The binder covers a patch of a bacterial DUF520 family protein where neighbouring strands, rich in threonine and charged residues, lie beside a helix and a polar loop. It is a nanobody (VHH) of 114 residues. Every structure and binding effect described here is inferred by computation, and none has been observed in an experiment.

Target sequence: MPTFDIVSKYDIQEVENSVNMVTRDITNRYDFRGSDTTITFNKKEGSIKIESDSDMRISAVRDMLEKRAIGRSVALKTFKFNDIEKGSGMTVRQKVELQEGISKENAKKVNKMIKDREKNR

Starting nanobody: QVQLVESGGGLVQAEGSLRLSCLVSGDTSDAQYLGWYRQAPGKQREFVARITVAGLIKYADSVRGRFTISKDNSKKTLYLQMGSLQPEDTAVYYCRLETFDSYWGQGTQVTVSS

Residues are numbered sequentially along each chain, not by an antibody scheme. Edits are always in the nanobody, and each round is compared with the baseline, the best design up to that point.

Round 1 makes the edits Asp30Asn/Phe100Leu. Asp30, in CDR1, has no lasting contact with the target. Phe100, in CDR3, rests against target Thr40, Asn42, Ser47, Ile48 and Lys49, and its backbone hydrogen-bonds to Lys49. One would expect this variant to bind far more weakly than the baseline. It has no reliably modelled pose, so its contacts cannot be read. Losing the ring is the likelier cause, though the edits are not separated. Neither is kept.

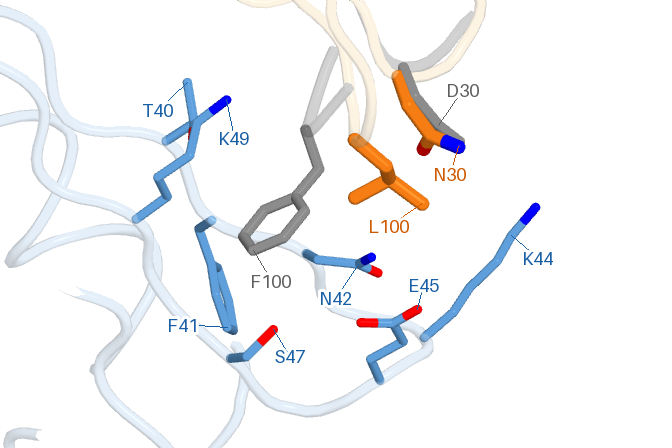
Phe100Leu/Asp30Asn laid onto the earlier design's pose near target Thr40, Asn42, Ser47 and Lys49, with old side chains gray, new ones orange and target residues blue. These views use one predicted model apiece and draw its polar contacts as dashes; the text counts only contacts that most of the models share.

Round 2 tries Tyr33Leu/Ser102Thr. Tyr33, in CDR1, hydrogen-bonds to target Thr23 and the backbone of Ile39, and lies against both as well as Thr38 and Thr40. Ser102, in CDR3, only grazes target Lys49. Under these edits, predicted affinity goes down, and the baseline stays. Again the pose is uncertain. Leucine cannot make tyrosine's side-chain hydrogen bonds, but the loss cannot be assigned to either edit.

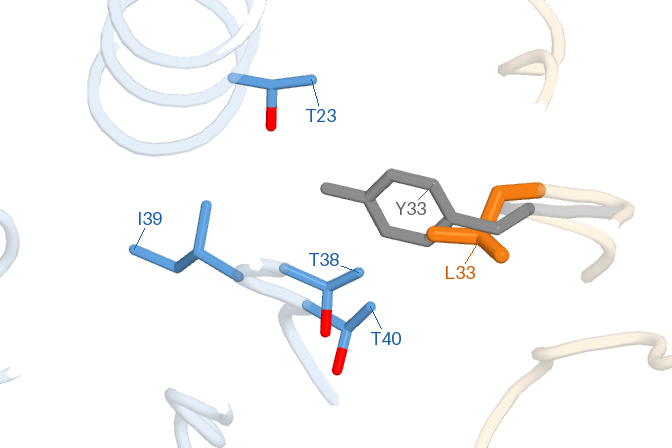
Tyr33Leu with target Thr23, Thr38, Ile39 and Thr40.

Round 3 tests Phe100Ile alone, replacing the ring that spans the target strands from Thr40 to Lys49. Modelled binding is worse than the baseline's, so the edit is dropped. Ile100 keeps the backbone hydrogen bond to target Lys49 but packs only against Asn42, and the binder's Tyr33 and Glu98 both lose their packing on target Thr40. A compact, branched side chain seems unable to cover this surface as a flat ring does.

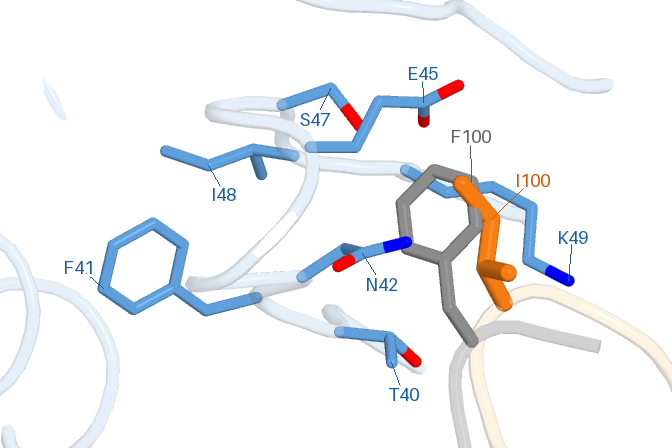
Phe100Ile among target Thr40, Asn42, Ser47, Ile48 and Lys49.

Round 4 puts a small polar residue in place of the same ring, with Phe100Ser. This variant would be expected to hold the target more weakly than the baseline, and it is set aside. Ser100 touches only target Asn42, and the backbone bond to Lys49 is gone. The binder's Tyr33 comes off target Thr40, while its Arg50 gains a hydrogen bond to the backbone of target Thr37. Polarity apparently does not make up for the missing surface.

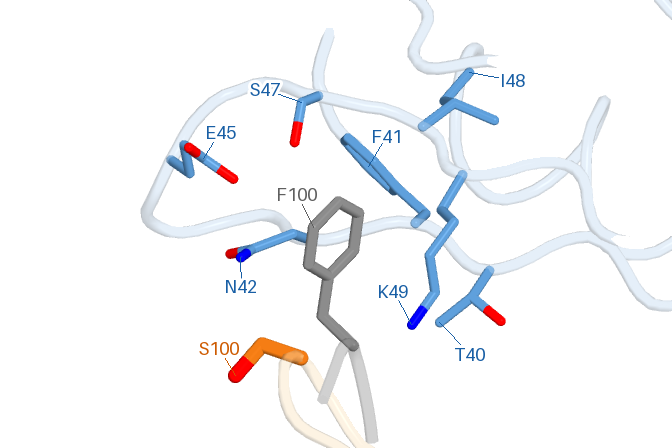
Phe100Ser beside target Thr40, Asn42, Ser47 and Lys49.

Round 5 moves to CDR2 with Arg50Lys/Ile57Thr. Arg50 forms a salt bridge with target Asp36 and leans on Thr38, while Ile57 just brushes Thr27 on the target helix. Computed affinity falls, and neither edit is retained. No dependable pose emerges. Lysine preserves the charge but lacks arginine's broad, flat hydrogen-bonding group, which may matter here, although Ile57Thr could also contribute.

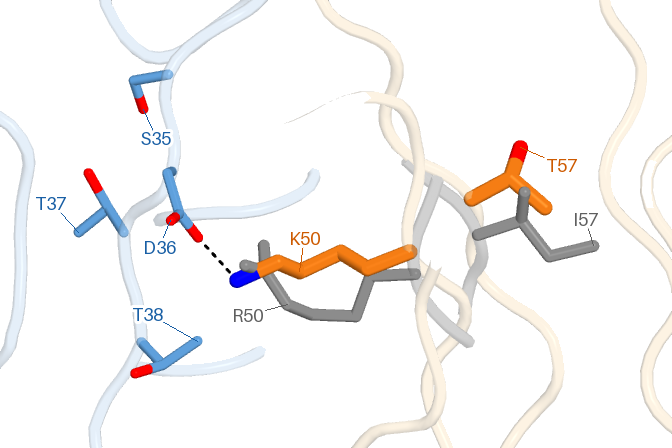
Arg50Lys/Ile57Thr, shown with target Ser35, Asp36, Thr37 and Thr38.

Round 6 combines Lys58Ala/Phe100Tyr. Lys58, in CDR2, touches target Ile26 and hydrogen-bonds to the backbones of Ile26 and Phe32, while Phe100 covers the strands around target Asn42 and Lys49. Predicted binding is far better than the baseline's, and this variant becomes the new baseline.

Ala58 makes no persistent contact. Tyr100 keeps the packing on target Asn42, Ser47, Ile48 and Lys49 and the backbone bond to Lys49. It gives up Thr40 and adds a hydrogen bond to Ser47, though that bond does not persist in later models. The binder's Arg50 also reaches the backbone of target Thr37. A ring with a polar tip plausibly suits these polar strands, and removing the lysine may spare the cost of partly burying a charge. Neither edit is tested alone, so the gain belongs to the pair.

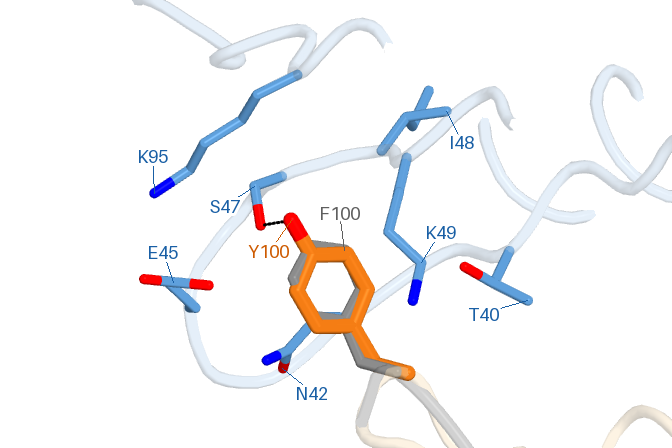
Phe100Tyr with target Asn42, Ser47, Ile48 and Lys49.

Round 7 makes Glu98Gln in CDR3. Glu98 rests on target Thr40 and forms a salt bridge with Lys49, but also sits near the like-charged Glu51. One would expect the variant to bind more tightly than the baseline, and the edit is carried forward. Gln98 hydrogen-bonds to target Thr38 and packs against Thr38 and Thr40. The salt bridge disappears, but so does the repulsion from Glu51, and the binder's Arg96 no longer sits close to the positive charge of target Lys49. A neutral amide probably suits a spot flanked by both charges better than an acid does.

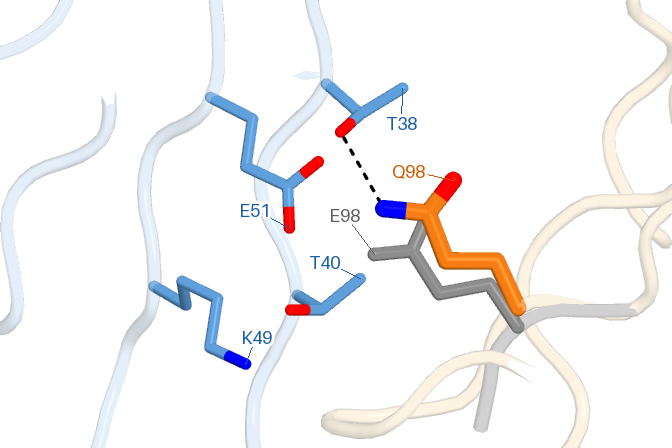
Glu98Gln among target Thr38, Thr40, Lys49 and Glu51.

Round 8 alters CDR1 with Gln32Leu/Tyr33Ile. Gln32 lies on target Thr40 and hydrogen-bonds to the backbone of Phe41, and Tyr33 links target Thr23 to the backbone of Ile39. Predicted affinity drops sharply, leaving the baseline in place. Leu32 still touches target Thr40 and Ile33 touches Thr38, but neither makes a hydrogen bond. The binder's Gln98 and Tyr100 also lose packing on target Thr38 and Ser47, respectively, while Arg50 gains a bond to the backbone of target Ser35. Leaving the strand's backbone without polar partners may be the cost.

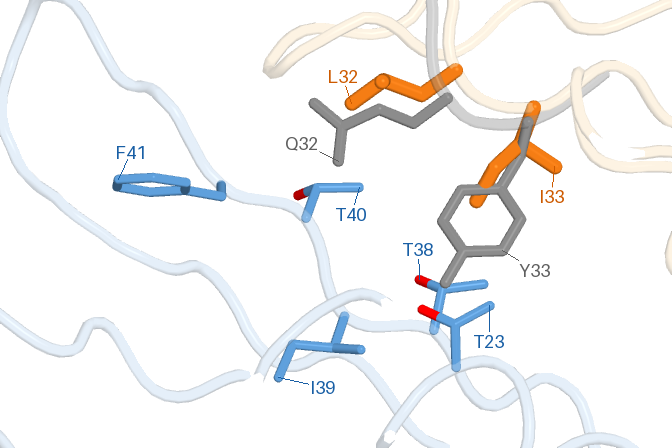
Tyr33Ile/Gln32Leu near target Thr23, Thr38, Ile39, Thr40 and Phe41.

Round 9 tries Tyr33His/Tyr100Val, changing both the tyrosine that sits between the target's helix and strand and the one lying over target Asn42 to Lys49. Binding is computed to be worse than the baseline's, and both edits are discarded. His33 keeps the bond to the target Ile39 backbone and the packing on Thr38, but loses Thr23 and Thr40. Val100 retains only target Asn42 and the backbone bond to Lys49. That resembles Ile100 in round 3, so the missing ring could be explanation enough, though His33 may contribute.

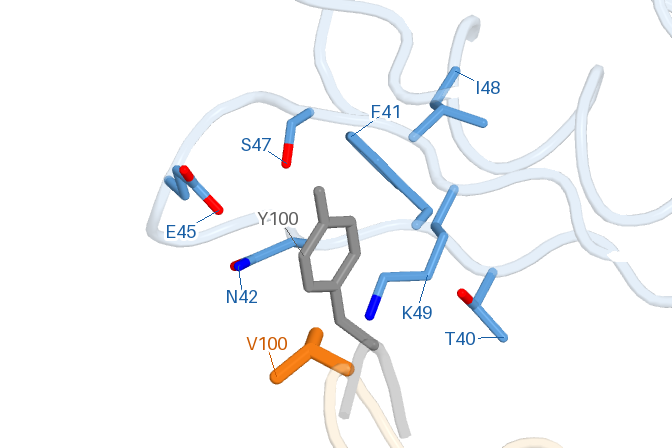
Tyr100Val with target Asn42, Ser47, Ile48 and Lys49.

Round 10 makes Thr52Ser, at a CDR2 residue that only skims target Thr23. The variant is expected to bind about as tightly as the baseline, which is retained. Ser52 is just as marginal, and the binder's Leu56 picks up packing on target Thr23. The lost methyl group appears to matter little.

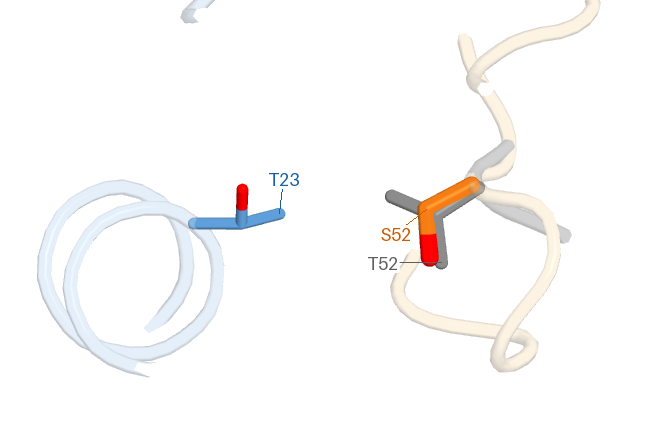
Thr52Ser next to target Thr23.

Round 11 tests Arg50His. In the baseline, Arg50 pairs with target Asp36, hydrogen-bonds to the backbone of Thr37 and packs against Thr38. Modelled affinity goes down, so arginine stays. His50 makes only a hydrogen bond to target Asp36. The binder gains contacts elsewhere, with Arg96 pairing with target Asp36, Gln98 bonding to Glu51 and Leu56 touching Thr23, but these do not compensate. The shorter, mostly neutral histidine probably cannot engage the loop and the start of the strand together.

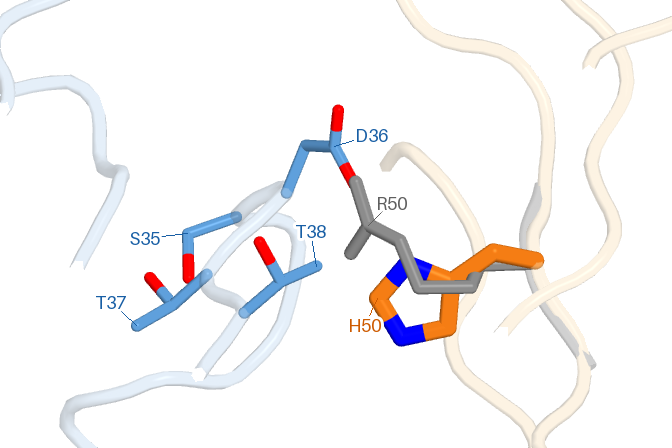
Arg50His with target Ser35, Asp36, Thr37 and Thr38.

Round 12 introduces Gln32Val/Gln98Tyr. Both glutamines pack against target Thr40, with Gln32 hydrogen-bonding to the backbone of Phe41 and Gln98 bonding to and resting on Thr38. Predicted binding is far worse than the baseline's, and the pair is not kept. Val32 touches only target Thr40 and Tyr98 only Thr38, and the binder's Leu56 comes away from target Thr27. The loss of both amides' hydrogen bonds is a plausible cause, but each edit's share is unknown.

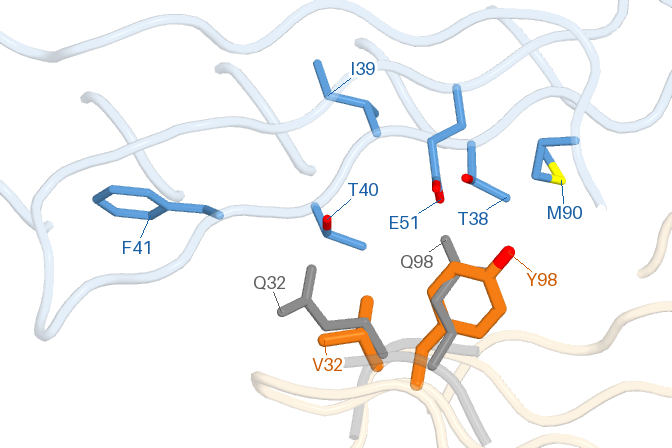
Gln98Tyr/Gln32Val near target Thr38, Thr40, Phe41 and Glu51.

Round 13 takes Tyr33Ile on its own, replacing the residue that bonds to target Thr23 and Ile39 and packs against Thr23, Thr38 and Thr40. One would expect this variant to bind about as tightly as the baseline, which stands. Ile33 packs against target Thr38 and Thr40 without hydrogen bonds. The binder's Arg50 loses its salt bridge to target Asp36 and gains a bond to the Ser35 backbone, Gln98 loses its packing, and Leu56 touches target Thr23.

These contacts do not explain why so much change costs so little. The result does show that Tyr33 is replaceable in the model. It also points to Gln32Leu, alone or in combination with Ile33, as the source of the large loss in round 8.

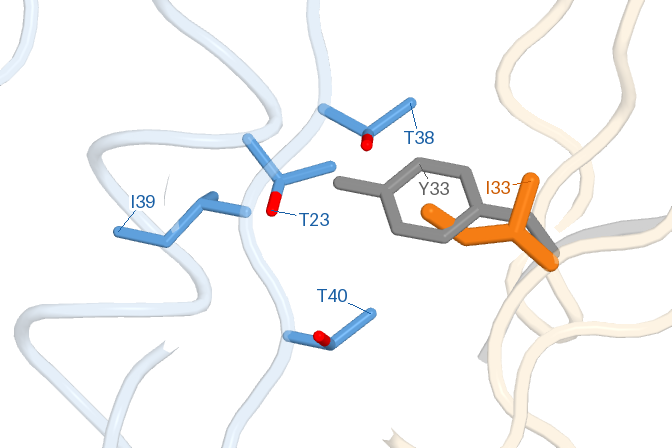
Tyr33Ile among target Thr23, Thr38, Ile39 and Thr40.

Round 14 makes Tyr33Thr/Tyr100Thr, replacing the ring beside target Thr23 and Thr38 and the ring over target Ser47 and Ile48. Computed affinity falls steeply, and the baseline is unchanged. Thr33 has no stable contact. Thr100 touches target Thr40, Phe41, Asn42 and Lys49, hydrogen-bonds to Asn42 and keeps the backbone bond to Lys49, but leaves Ser47 and Ile48. The binder's Arg50 and Leu56 add contacts with target Ser35 and Thr23, respectively. The new contacts apparently cannot replace the surface that the rings covered.

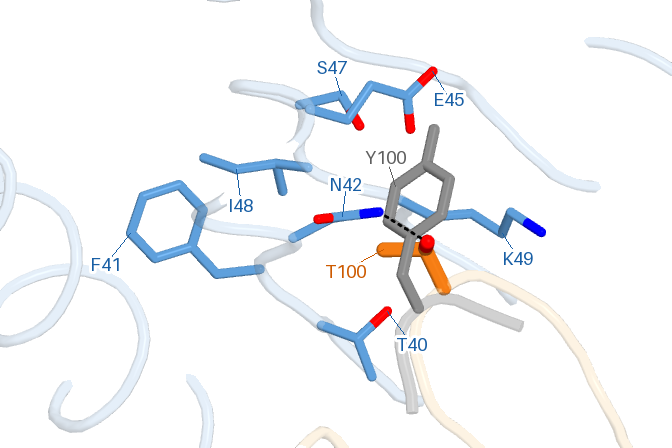
Tyr100Thr with target Thr40, Phe41, Asn42 and Lys49.

Round 15 pairs Tyr33Trp/Arg50Lys. Both original residues pack against target Thr38, with Tyr33 also bonding to Thr23 and Ile39, and Arg50 to Asp36 and Thr37. Binding is predicted to be much worse than the baseline's, so neither edit survives. Trp33 touches only target Thr38. Lys50 keeps target Thr37 and Thr38 but forms no salt bridge, and the binder's Gln98 loses its hold on target Thr38 and Thr40. New contacts at the margins, from binder Gln44 to target Met90 and binder Tyr100 to target Lys44, do not offset this. The larger ring may crowd the site, though the lysine could be equally responsible.

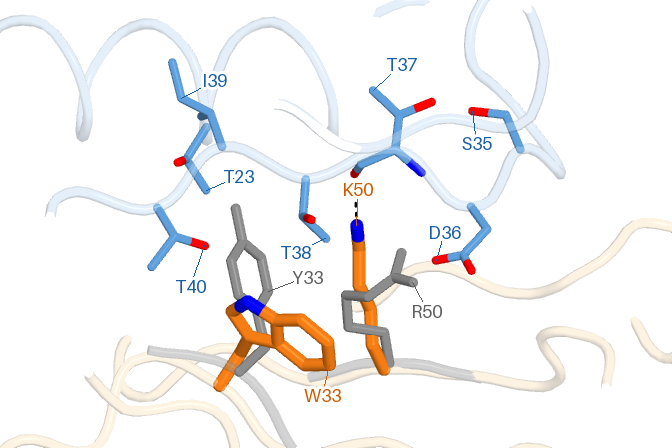
Tyr33Trp/Arg50Lys near target Thr23, Asp36, Thr37, Thr38 and Ile39.

Round 16 makes Thr99Ala, at a CDR3 residue in only glancing contact with target Thr40. The variant should, by prediction, bind about as tightly as the baseline, and it is not adopted. Ala99 barely reaches target Thr40 either, which suggests that this side chain contributes little.

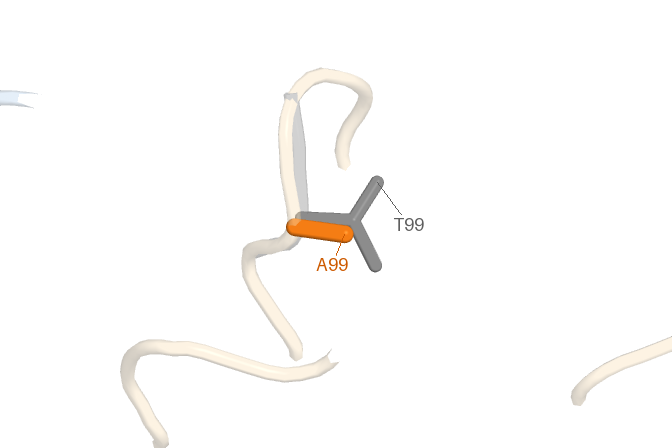
Thr99Ala, with no target residue close enough to be drawn.

The best design overall is the baseline set in round 7, carrying Lys58Ala/Glu98Gln/Phe100Tyr. It is predicted to bind far better than the starting nanobody, and its interface is modelled with confidence.

Final nanobody: QVQLVESGGGLVQAEGSLRLSCLVSGDTSDAQYLGWYRQAPGKQREFVARITVAGLIAYADSVRGRFTISKDNSKKTLYLQMGSLQPEDTAVYYCRLQTYDSYWGQGTQVTVSS

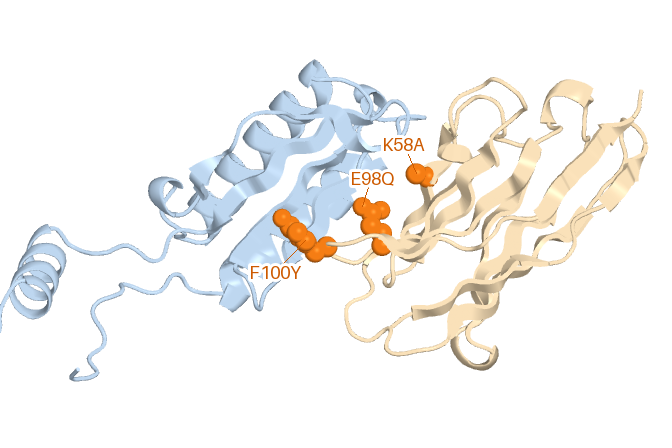
The whole final complex, with the target pale blue, the binder pale orange and the side chains that differ from the start as orange spheres.

Against this target, the predictions favor an aromatic ring at binder position 100, lying across target Asn42, Ser47, Ile48 and Lys49. Tyrosine, introduced together with Ala58, does best, and every variant with a smaller residue at 100 fares worse. They favor glutamine over glutamate at 98, where it meets target Thr38 and Thr40 without placing a negative charge near Glu51. They also favor arginine at 50, facing target Asp36 to Thr38, and glutamine at 32, bonding to the target Phe41 backbone, although the evidence for Gln32 comes from paired edits.

Position 33 can be tyrosine or isoleucine, both of which pack against target Thr38 and Thr40, and positions 52 and 99 tolerate slightly smaller residues. The binder's Tyr37 and Phe47 on target Asp36, Leu56 on the target helix and Arg96 paired with target Glu51 also support the modelled interface, but remain untested. The predictions argue against small or branched residues at 100, histidine at 50 and, less certainly, lysine at 50 or hydrophobic replacements for Gln32.